The target is a DUF3990 domain-containing protein from Anoxybacillus, possibly just one domain of it.

Target sequence: MLNCFKKSFHGTIDVYAYSILENIDIKKGRHFTDFGQGFYVTSSYDQAKEWAMKKYRDHLNSISETKPAIVQLWLDIEALSRYVKSALIFERPDDKWSEFIYNCRKYGRKNVMYHSHDFVCGPLADGKIVPLMNKVERNEISLLEFKRHILPRGNIVNQLSLHTEEALAYVLHKEVHIIETFKISS

Starting nanobody, numbered sequentially along the chain: QVQLVETGGGLVQAGGSLRLSCAASGSTVSRYAMGWFRQAPGKEREFVATILPPGGSTYYADSVKGRFTISRDNGKNMVYLQMHSLKPEDTAIYYCAAGSGGNIFRASGYKYWGQGTQVTVSS

A model of the two together, with the target as the first chain:
Amino acid sequence: MLNCFKKSFHGTIDVYAYSILENIDIKKGRHFTDFGQGFYVTSSYDQAKEWAMKKYRDHLNSISETKPAIVQLWLDIEALSRYVKSALIFERPDDKWSEFIYNCRKYGRKNVMYHSHDFVCGPLADGKIVPLMNKVERNEISLLEFKRHILPRGNIVNQLSLHTEEALAYVLHKEVHIIETFKISS
Amino acid sequence: QVQLVETGGGLVQAGGSLRLSCAASGSTVSRYAMGWFRQAPGKEREFVATILPPGGSTYYADSVKGRFTISRDNGKNMVYLQMHSLKPEDTAIYYCAAGSGGNIFRASGYKYWGQGTQVTVSS
Repeated sequence: MLNCFKKSFHGTIDVYAYSILENIDIKKGRHFTDFGQGFYVTSSYDQAKEWAMKKYRDHLNSISETKPAIVQLWLDIEALSRYVKSALIFERPDDKWSEFIYNCRKYGRKNVMYHSHDFVCGPLADGKIVPLMNKVERNEISLLEFKRHILPRGNIVNQLSLHTEEALAYVLHKEVHIIETFKISS
Repeated sequence: QVQLVETGGGLVQAGGSLRLSCAASGSTVSRYAMGWFRQAPGKEREFVATILPPGGSTYYADSVKGRFTISRDNGKNMVYLQMHSLKPEDTAIYYCAAGSGGNIFRASGYKYWGQGTQVTVSS
């Protein structure tokens, strides 16, 4: 349900969080993502915290003074969902959802968007996507096996990806919350 | 790239009315949060009003609520600020702005700006 995204969260590190607070730049996002290049949010604070902690760990060797951070966002989700030109919503982690993720990831490896939707909403994929994609490309597993392996194993967490300036115009307000840590060794 | 040009500023007596216009080119106003900001001498630009893309809400600074109305004409690619019950403290340069993904209540949340139009309210 899109209404749960009225308050949304983006997990990152403090350096990027303050940049996002000033302006969201979709072009800085990676193409190799579940729904392609965009700005990703979740309605789950815990999921955003996991994103923040992962990005924090990934930067430990290159940025010694970073901290994990949450950007909290307020969106006019009712207007966004009603009035953008194109949207895609996956209610469940079904076959269409898994095939869409596969194609977004496949095209994303070449820095190409698979679609032109203003936003996409649906479950987070589970599993280790890079190894699974490699196995598909090497014909070690089928597309059907890939689809099965990315299905959520526990509680379903949804994400919302914003892909266009029109979608971003429905962001009303943002705040940055720093997650205090004791420095974690690798 | 969006270009914005404001018109309709001028001198008006306190209690009077004025309508500002913002002509957009290079892209459609329907893609952006469209805002009006103002800057009095020696002060920073302050939020006045914003209108979101079609079907979106309007927002106003407390100091102008009930007196100012923001509107948009997507067919003409125009944004308007209708001002009523003007006060000397409304005297400022008024700027039109377009943005997406920023804080709509702050100037830093807007990417494209016009050059401004002067509004002077005499007592």

All structures and binding outcomes here are computer predictions, and none has been measured.

## Mutant 1: positions 30, 52 and 101

With threonine in place of the nanobody's Ser30, phenylalanine in place of Leu52 and threonine in place of Gly101, this mutant is a far poorer predicted binder than the starting sequence. Ser30 in CDR1 only grazes the target, but Leu52 in CDR2 rests on the target's Asp76 and Leu172, and the backbone of Gly101 in CDR3 hydrogen-bonds to its Leu168 and Lys174. Extra bulk could disturb either site, though the mutant has no reliable pose to tell us.

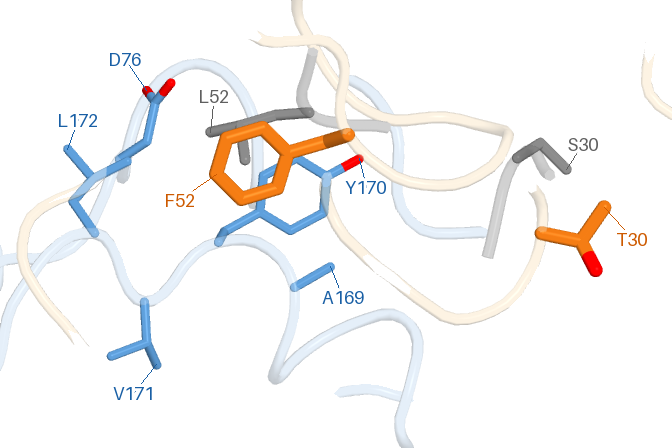
Phe52 and Thr30 with target Asp76, Tyr170 and Leu172; old side chains are gray, new ones orange and target residues blue. In every panel, a dashed line is a polar contact in that particular model; the discussion ignores those that don't recur across predictions.

## Mutant 2: positions 30, 56 and 101

Tyrosine in place of Ser30, alanine in place of Gly56 and arginine in place of Gly101 give a better predicted binder. Ala56 lays its methyl group against the target's Tyr83, where glycine had no lasting contact, and the nanobody's Pro54 joins it. Arg101 keeps the backbone bond to target Lys174 but loses the one to Leu168, while Tyr30 makes no consistent contact. Covering the Tyr83 ring plausibly helps, but this mutant cannot apportion the credit. All three replacements are carried forward in the new parent sequence.

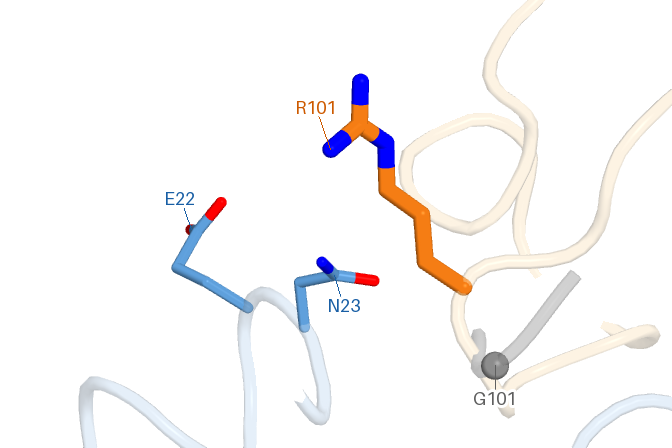
Arg101 near target Glu22 and Asn23, with the old binder laid onto the new pose.

## Mutant 3: position 57

Valine in place of Ser57 makes a poorer predicted binder than the parent sequence. The serine hydrogen-bonds to the target's Asp76, whereas valine leans on its Ala79, Tyr83 and Tyr170, and the nanobody's Leu52 also leaves Asp76. The added hydrophobic contact apparently does not repay the loss of a polar partner for the carboxylate.

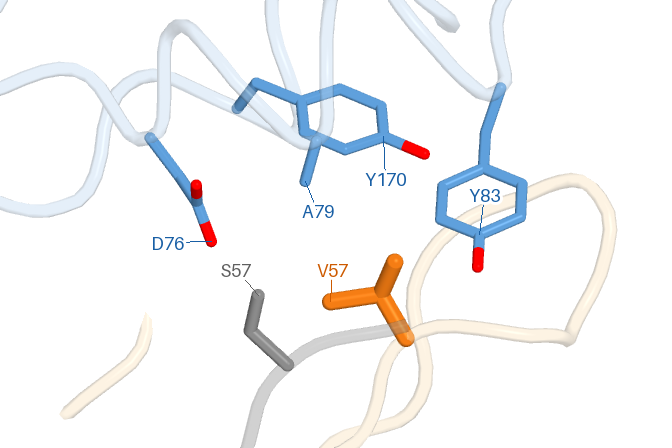
Val57 with target Asp76, Ala79, Tyr83 and Tyr170.

## Mutant 4: position 102

A far poorer predicted binder results from serine in place of Gly102. Glycine forms a backbone-to-backbone hydrogen bond with the target's His173. Serine instead touches target Val171 and hydrogen-bonds to Lys174, and the nanobody's Asn103 loses its own bond to His173. Even a small side chain seems to unsettle CDR3 against this strand.

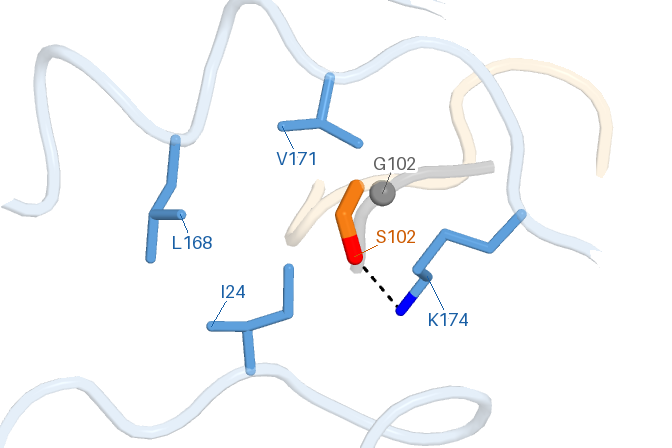
Ser102 with target Val171 and Lys174.

## Mutant 5: positions 54, 57 and 106

Here we have serine in place of Pro54, tyrosine in place of Ser57 and histidine in place of Arg106, and a much poorer predicted binder. It cannot be placed on the target with confidence. Arg106 has no regular contact, so suspicion falls on CDR2, where Pro54 covers target Tyr83 and Ser57 bonds to Asp76.

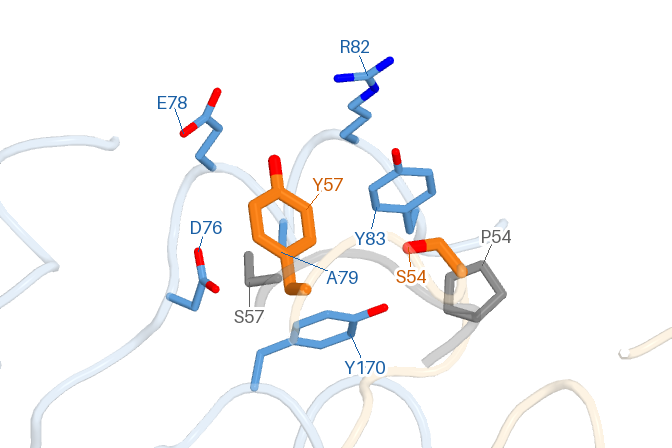
Tyr57 and Ser54 with target Asp76, Ala79 and Tyr83.

## Mutant 6: position 56

With aspartate in place of Ala56, the nanobody is a far poorer predicted binder. Aspartate still lies against the target's Tyr83 and even adds a hydrogen bond to it, so the contacts alone do not explain the drop. Partly burying a charge where a methyl group sat may cost more than the bond returns.

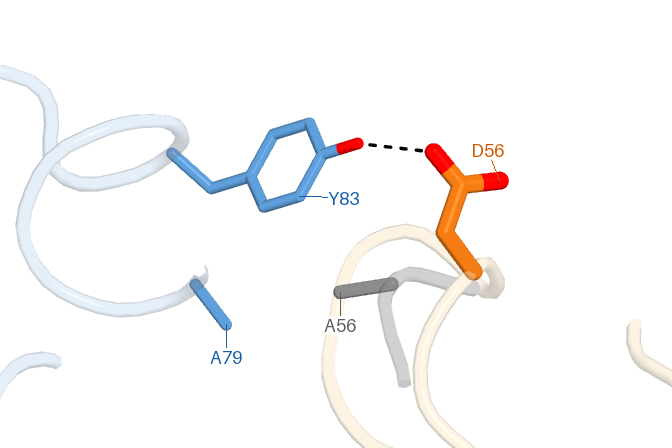
Asp56 with target Ala79 and Tyr83.

## Mutant 7: positions 100, 104 and 105

Phenylalanine in place of both Ser100 and Ile104, with leucine in place of Phe105, yields a far poorer predicted binder. In the parent sequence, Ser100 skims target Val171, Ile104 meets Leu172 through both backbone and side chain, and Phe105 rests on His173. Two new rings may crowd the loop, but no dependable pose emerges to confirm that.

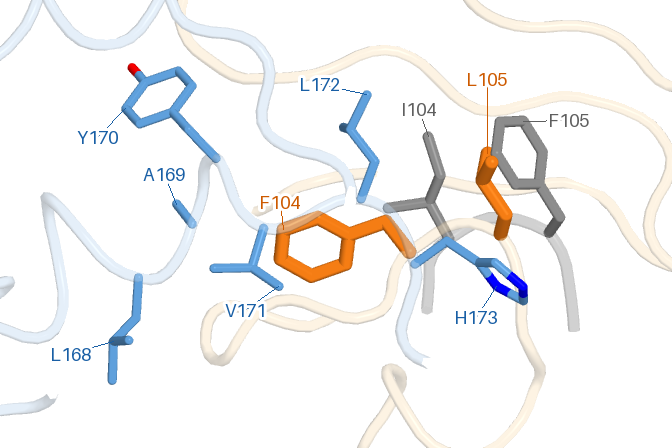
Phe104 and Leu105 with target Val171, Leu172 and His173.

## Mutant 8: position 101

The mutant with alanine in place of Arg101 is a poorer predicted binder. The backbone bond to the target's Lys174 survives, so the arginine side chain appears to contribute something beyond the direct contacts. Attraction to the nearby target Glu22 is one possibility, although no salt bridge is seen.

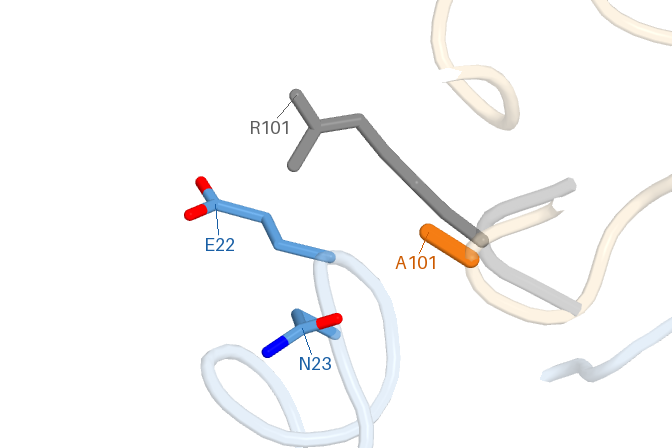
Ala101 near target Glu22 and Asn23.

## Mutant 9: position 104

Leucine in place of Ile104 produces a much poorer predicted binder. Both residues pair their backbone with the target's Leu172 and press on its side chain, so the contacts offer no explanation. Isoleucine's branching at the beta carbon favors an extended backbone, which may suit pairing with a strand.

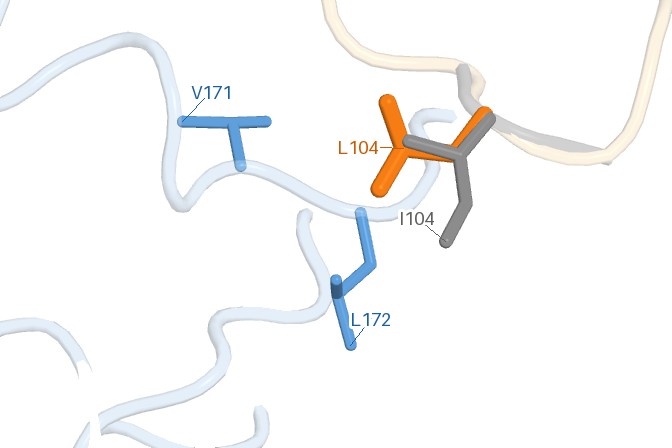
Leu104 with target Val171 and Leu172.

## Mutant 10: positions 57, 104 and 105

Combining glycine in place of Ser57, aspartate in place of Ile104 and tyrosine in place of Phe105 gives a far poorer predicted binder. Its position on the target is uncertain. It removes the hydroxyl that bonds to target Asp76, swaps Leu172's hydrophobic partner for a charge and alters the ring beside His173, and any of these could contribute.

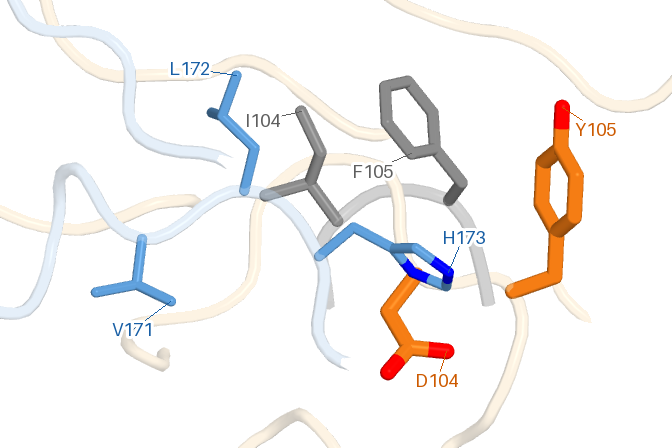
Asp104 and Tyr105 with target Val171, Leu172 and His173.

## Mutant 11: position 31

With histidine in place of Arg31 in CDR1, the nanobody is a better predicted binder. Arginine forms a salt bridge with the target's Glu166, and histidine gives that up while staying against the same residue. Elsewhere, the nanobody's Pro53 settles on target Tyr170, Asn103 bonds to the backbone of Lys174, and Lys111 forms a salt bridge with Glu165. The shorter side chain may let the other loops seat better. That new salt bridge also appears in mutants 3 and 6, so it is unlikely to be the whole reason. His31 is kept, and this becomes the parent sequence.

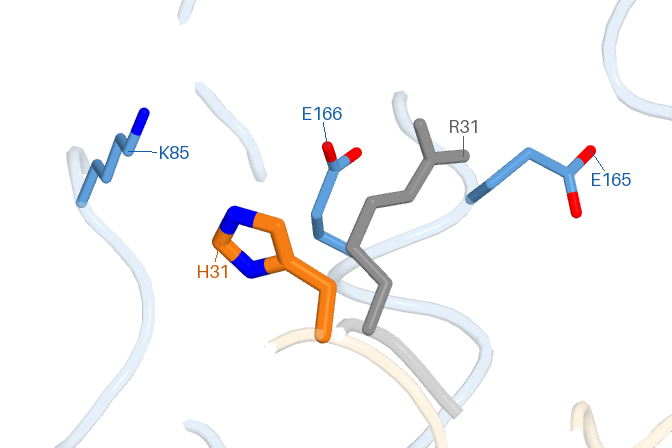
His31 with target Lys85, Glu165 and Glu166.

## Mutant 12: position 102

Histidine in place of Gly102 leaves a far poorer predicted binder than the new parent sequence. Glycine now brushes the target from Val171 to Lys174, and the mutant finds no convincing pose. As with serine, the likely trouble is having a side chain here at all.

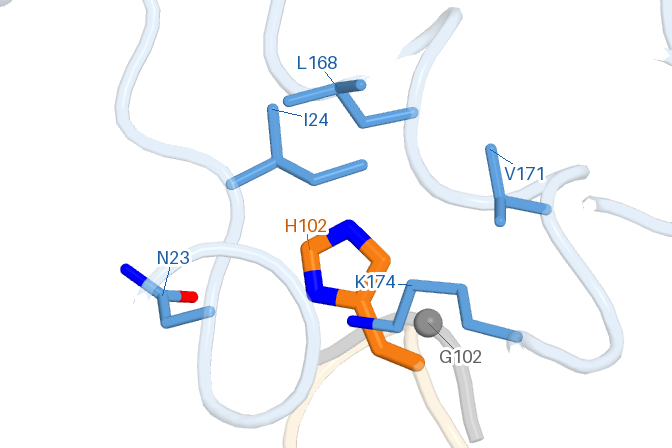
His102 with target Ile24, Val171 and Lys174.

## Mutant 13: positions 33, 100 and 103

This mutant has isoleucine in place of Ala33, threonine in place of Ser100 and serine in place of Asn103, and is a much poorer predicted binder. Ala33 and Ser100 make only glancing contacts, but Asn103 hydrogen-bonds to the target's His173 and to the backbone of its Leu21 and Lys174. Serine may be too short to span those partners, though without a trustworthy pose, crowding at the other two sites remains possible.

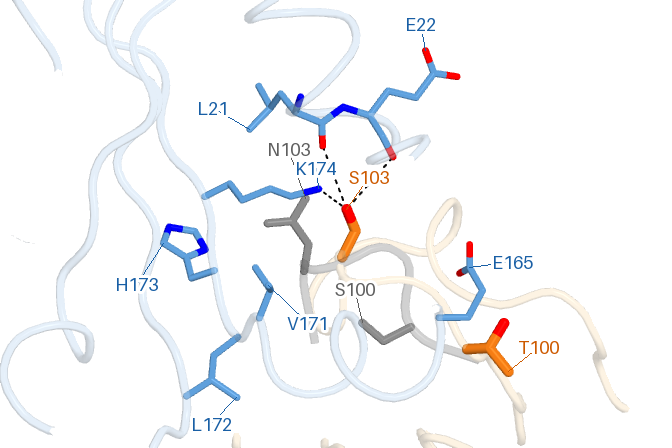
Ser103 and Thr100 with target Leu21, Val171, His173 and Lys174.

## Mutant 14: positions 53, 57 and 105

Threonine in place of Pro53, with leucine in place of both Ser57 and Phe105, makes a far poorer predicted binder. Proline sits on the target's Ala169 and Tyr170, with a backbone bond to the latter, whereas threonine holds no contact. Leu57 trades the bond to target Asp76 for contact with Ala79 and Tyr83, and Leu105 leans on Leu172. The nanobody shifts, and its His31, Leu52 and Ala56 lose contacts, suggesting that CDR2 helps set the whole orientation.

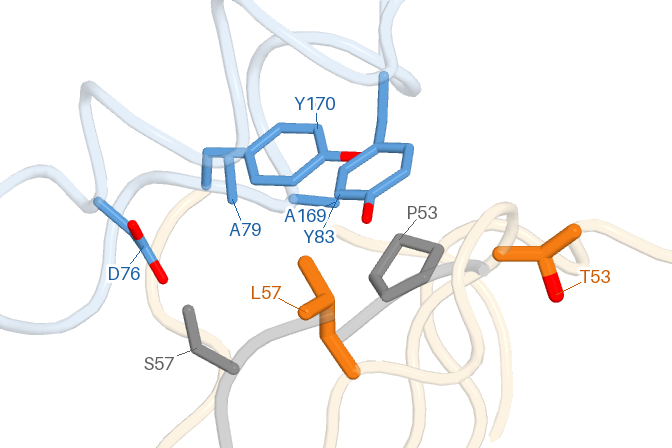
Leu57 and Thr53 with target Asp76, Ala79, Tyr83 and Tyr170.

## Mutant 15: positions 52, 102 and 103

Isoleucine in place of Leu52, valine in place of Gly102 and histidine in place of Asn103 add up to a far poorer predicted binder. No binding mode is well defined. Valine fits the pattern at position 102, but the mutant also alters the hydrogen-bonding Asn103 and the leucine that lies on target Asp76 and Tyr170.

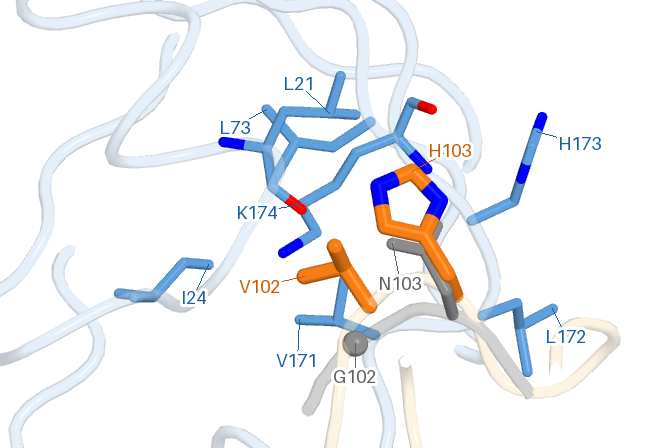
Val102 and His103 with target Leu21, His173 and Lys174, the mutant laid onto the earlier pose.

## Mutant 16: positions 52, 54 and 101

With asparagine in place of Leu52, phenylalanine in place of Pro54 and aspartate in place of Arg101, we get a much poorer predicted binder. The partner of target Tyr170 turns polar, the proline against Tyr83 gives way to a larger ring, and position 101 reverses its charge. The pose is too uncertain to separate these effects.

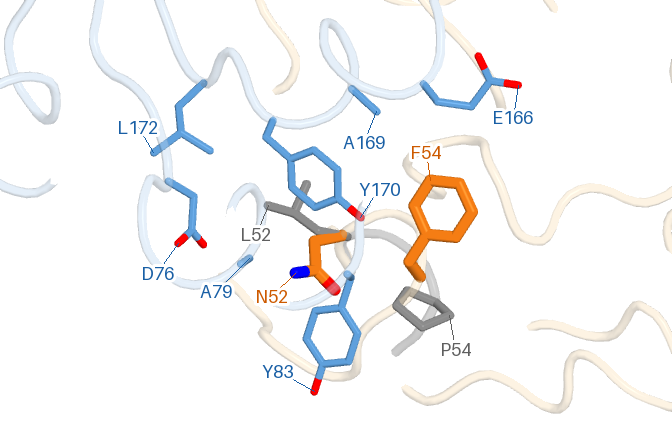
Asn52 and Phe54 with target Asp76, Tyr83 and Tyr170, the mutant laid onto the earlier pose.

## Mutant 17: positions 52, 59 and 101

The mutant carrying isoleucine in place of Leu52, glycine in place of Tyr59 and methionine in place of Arg101 is a far poorer predicted binder. Tyr59 hydrogen-bonds to the target's Asp76 and covers its Leu172, and glycine can do neither. With Leu52 reshaped, the arginine gone and no credible pose, the blame cannot be assigned.

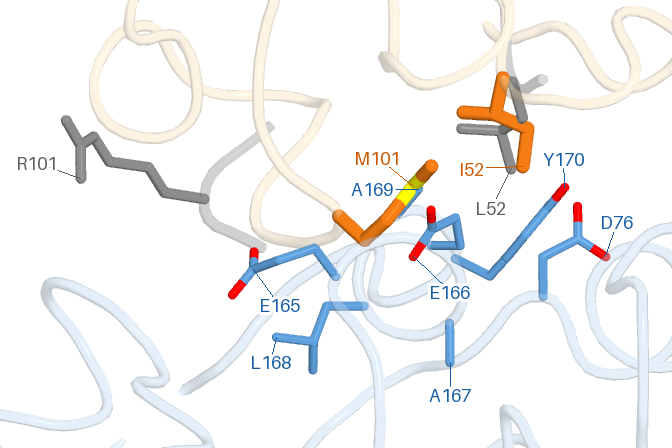
Ile52 and Met101 with target Asp76, Leu168 and Tyr170, the mutant laid onto the earlier pose.

## Mutant 18: positions 31, 56 and 57

Arginine in place of His31, aspartate in place of Ala56 and threonine in place of Ser57 give a far poorer predicted binder. It does not dock convincingly. Arginine beside target Glu166 and aspartate against Tyr83 have each fared worse in single comparisons, so we learn little about whether threonine could keep the bond to Asp76.

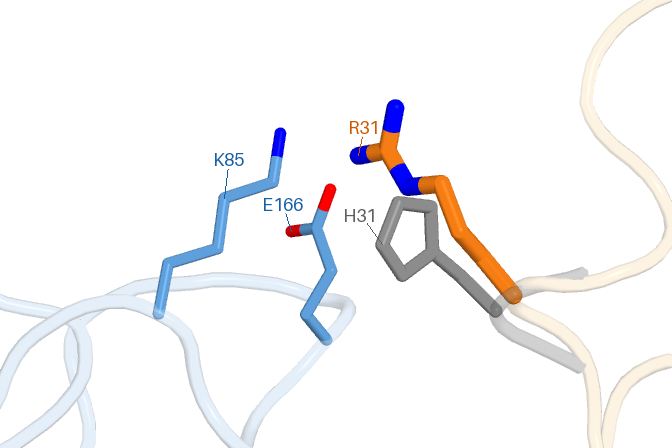
Arg31 with target Lys85 and Glu166, the mutant laid onto the earlier pose.

## What this target favors

The best design is mutant 11, which carries Tyr30, His31, Ala56 and Arg101. It is a far better predicted binder than the starting nanobody, with a confidently modelled interface.

Final sequence: QVQLVETGGGLVQAGGSLRLSCAASGSTVYHYAMGWFRQAPGKEREFVATILPPGASTYYADSVKGRFTISRDNGKNMVYLQMHSLKPEDTAIYYCAAGSRGNIFRASGYKYWGQGTQVTVSS

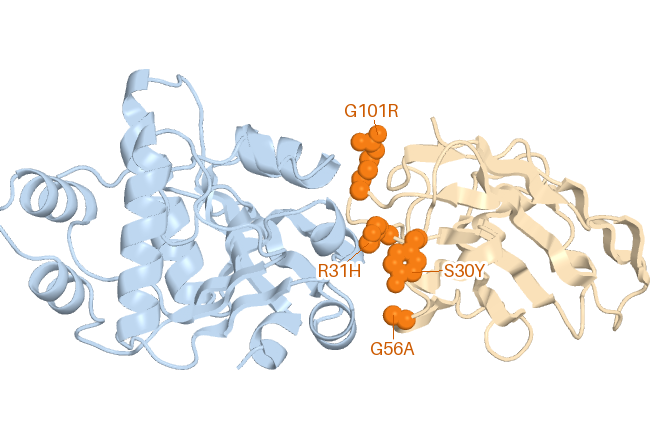
The final complex, with the target pale blue, the binder pale orange and the side chains changed from the start as orange spheres.

The predictions favor a CDR3 that lies closely along the target's strand from Leu172 to Lys174. That means glycine at binder position 102, isoleucine at 104 and arginine rather than alanine at 101, with Asn103 supplying hydrogen bonds.

In CDR2, they favor compact nonpolar side chains against the target's helical residues, with Leu52 and Pro53 on Tyr170, and Pro54 and Ala56 on Tyr83. The target's Asp76 takes hydrogen bonds from the binder's Ser57 and Tyr59. Histidine at binder position 31 suits target Glu166 better than arginine does, while Lys111 pairs with target Glu165. The preferences at binder positions 52, 53, 54, 59 and 103 are less certain, since these are only replaced in combination.

The predictions argue against a side chain at binder position 102, a negative charge at 56, a hydrophobic residue at 57 and even the modest change to leucine at 104. An extra hydrogen bond or salt bridge does not by itself make a better predicted binder here.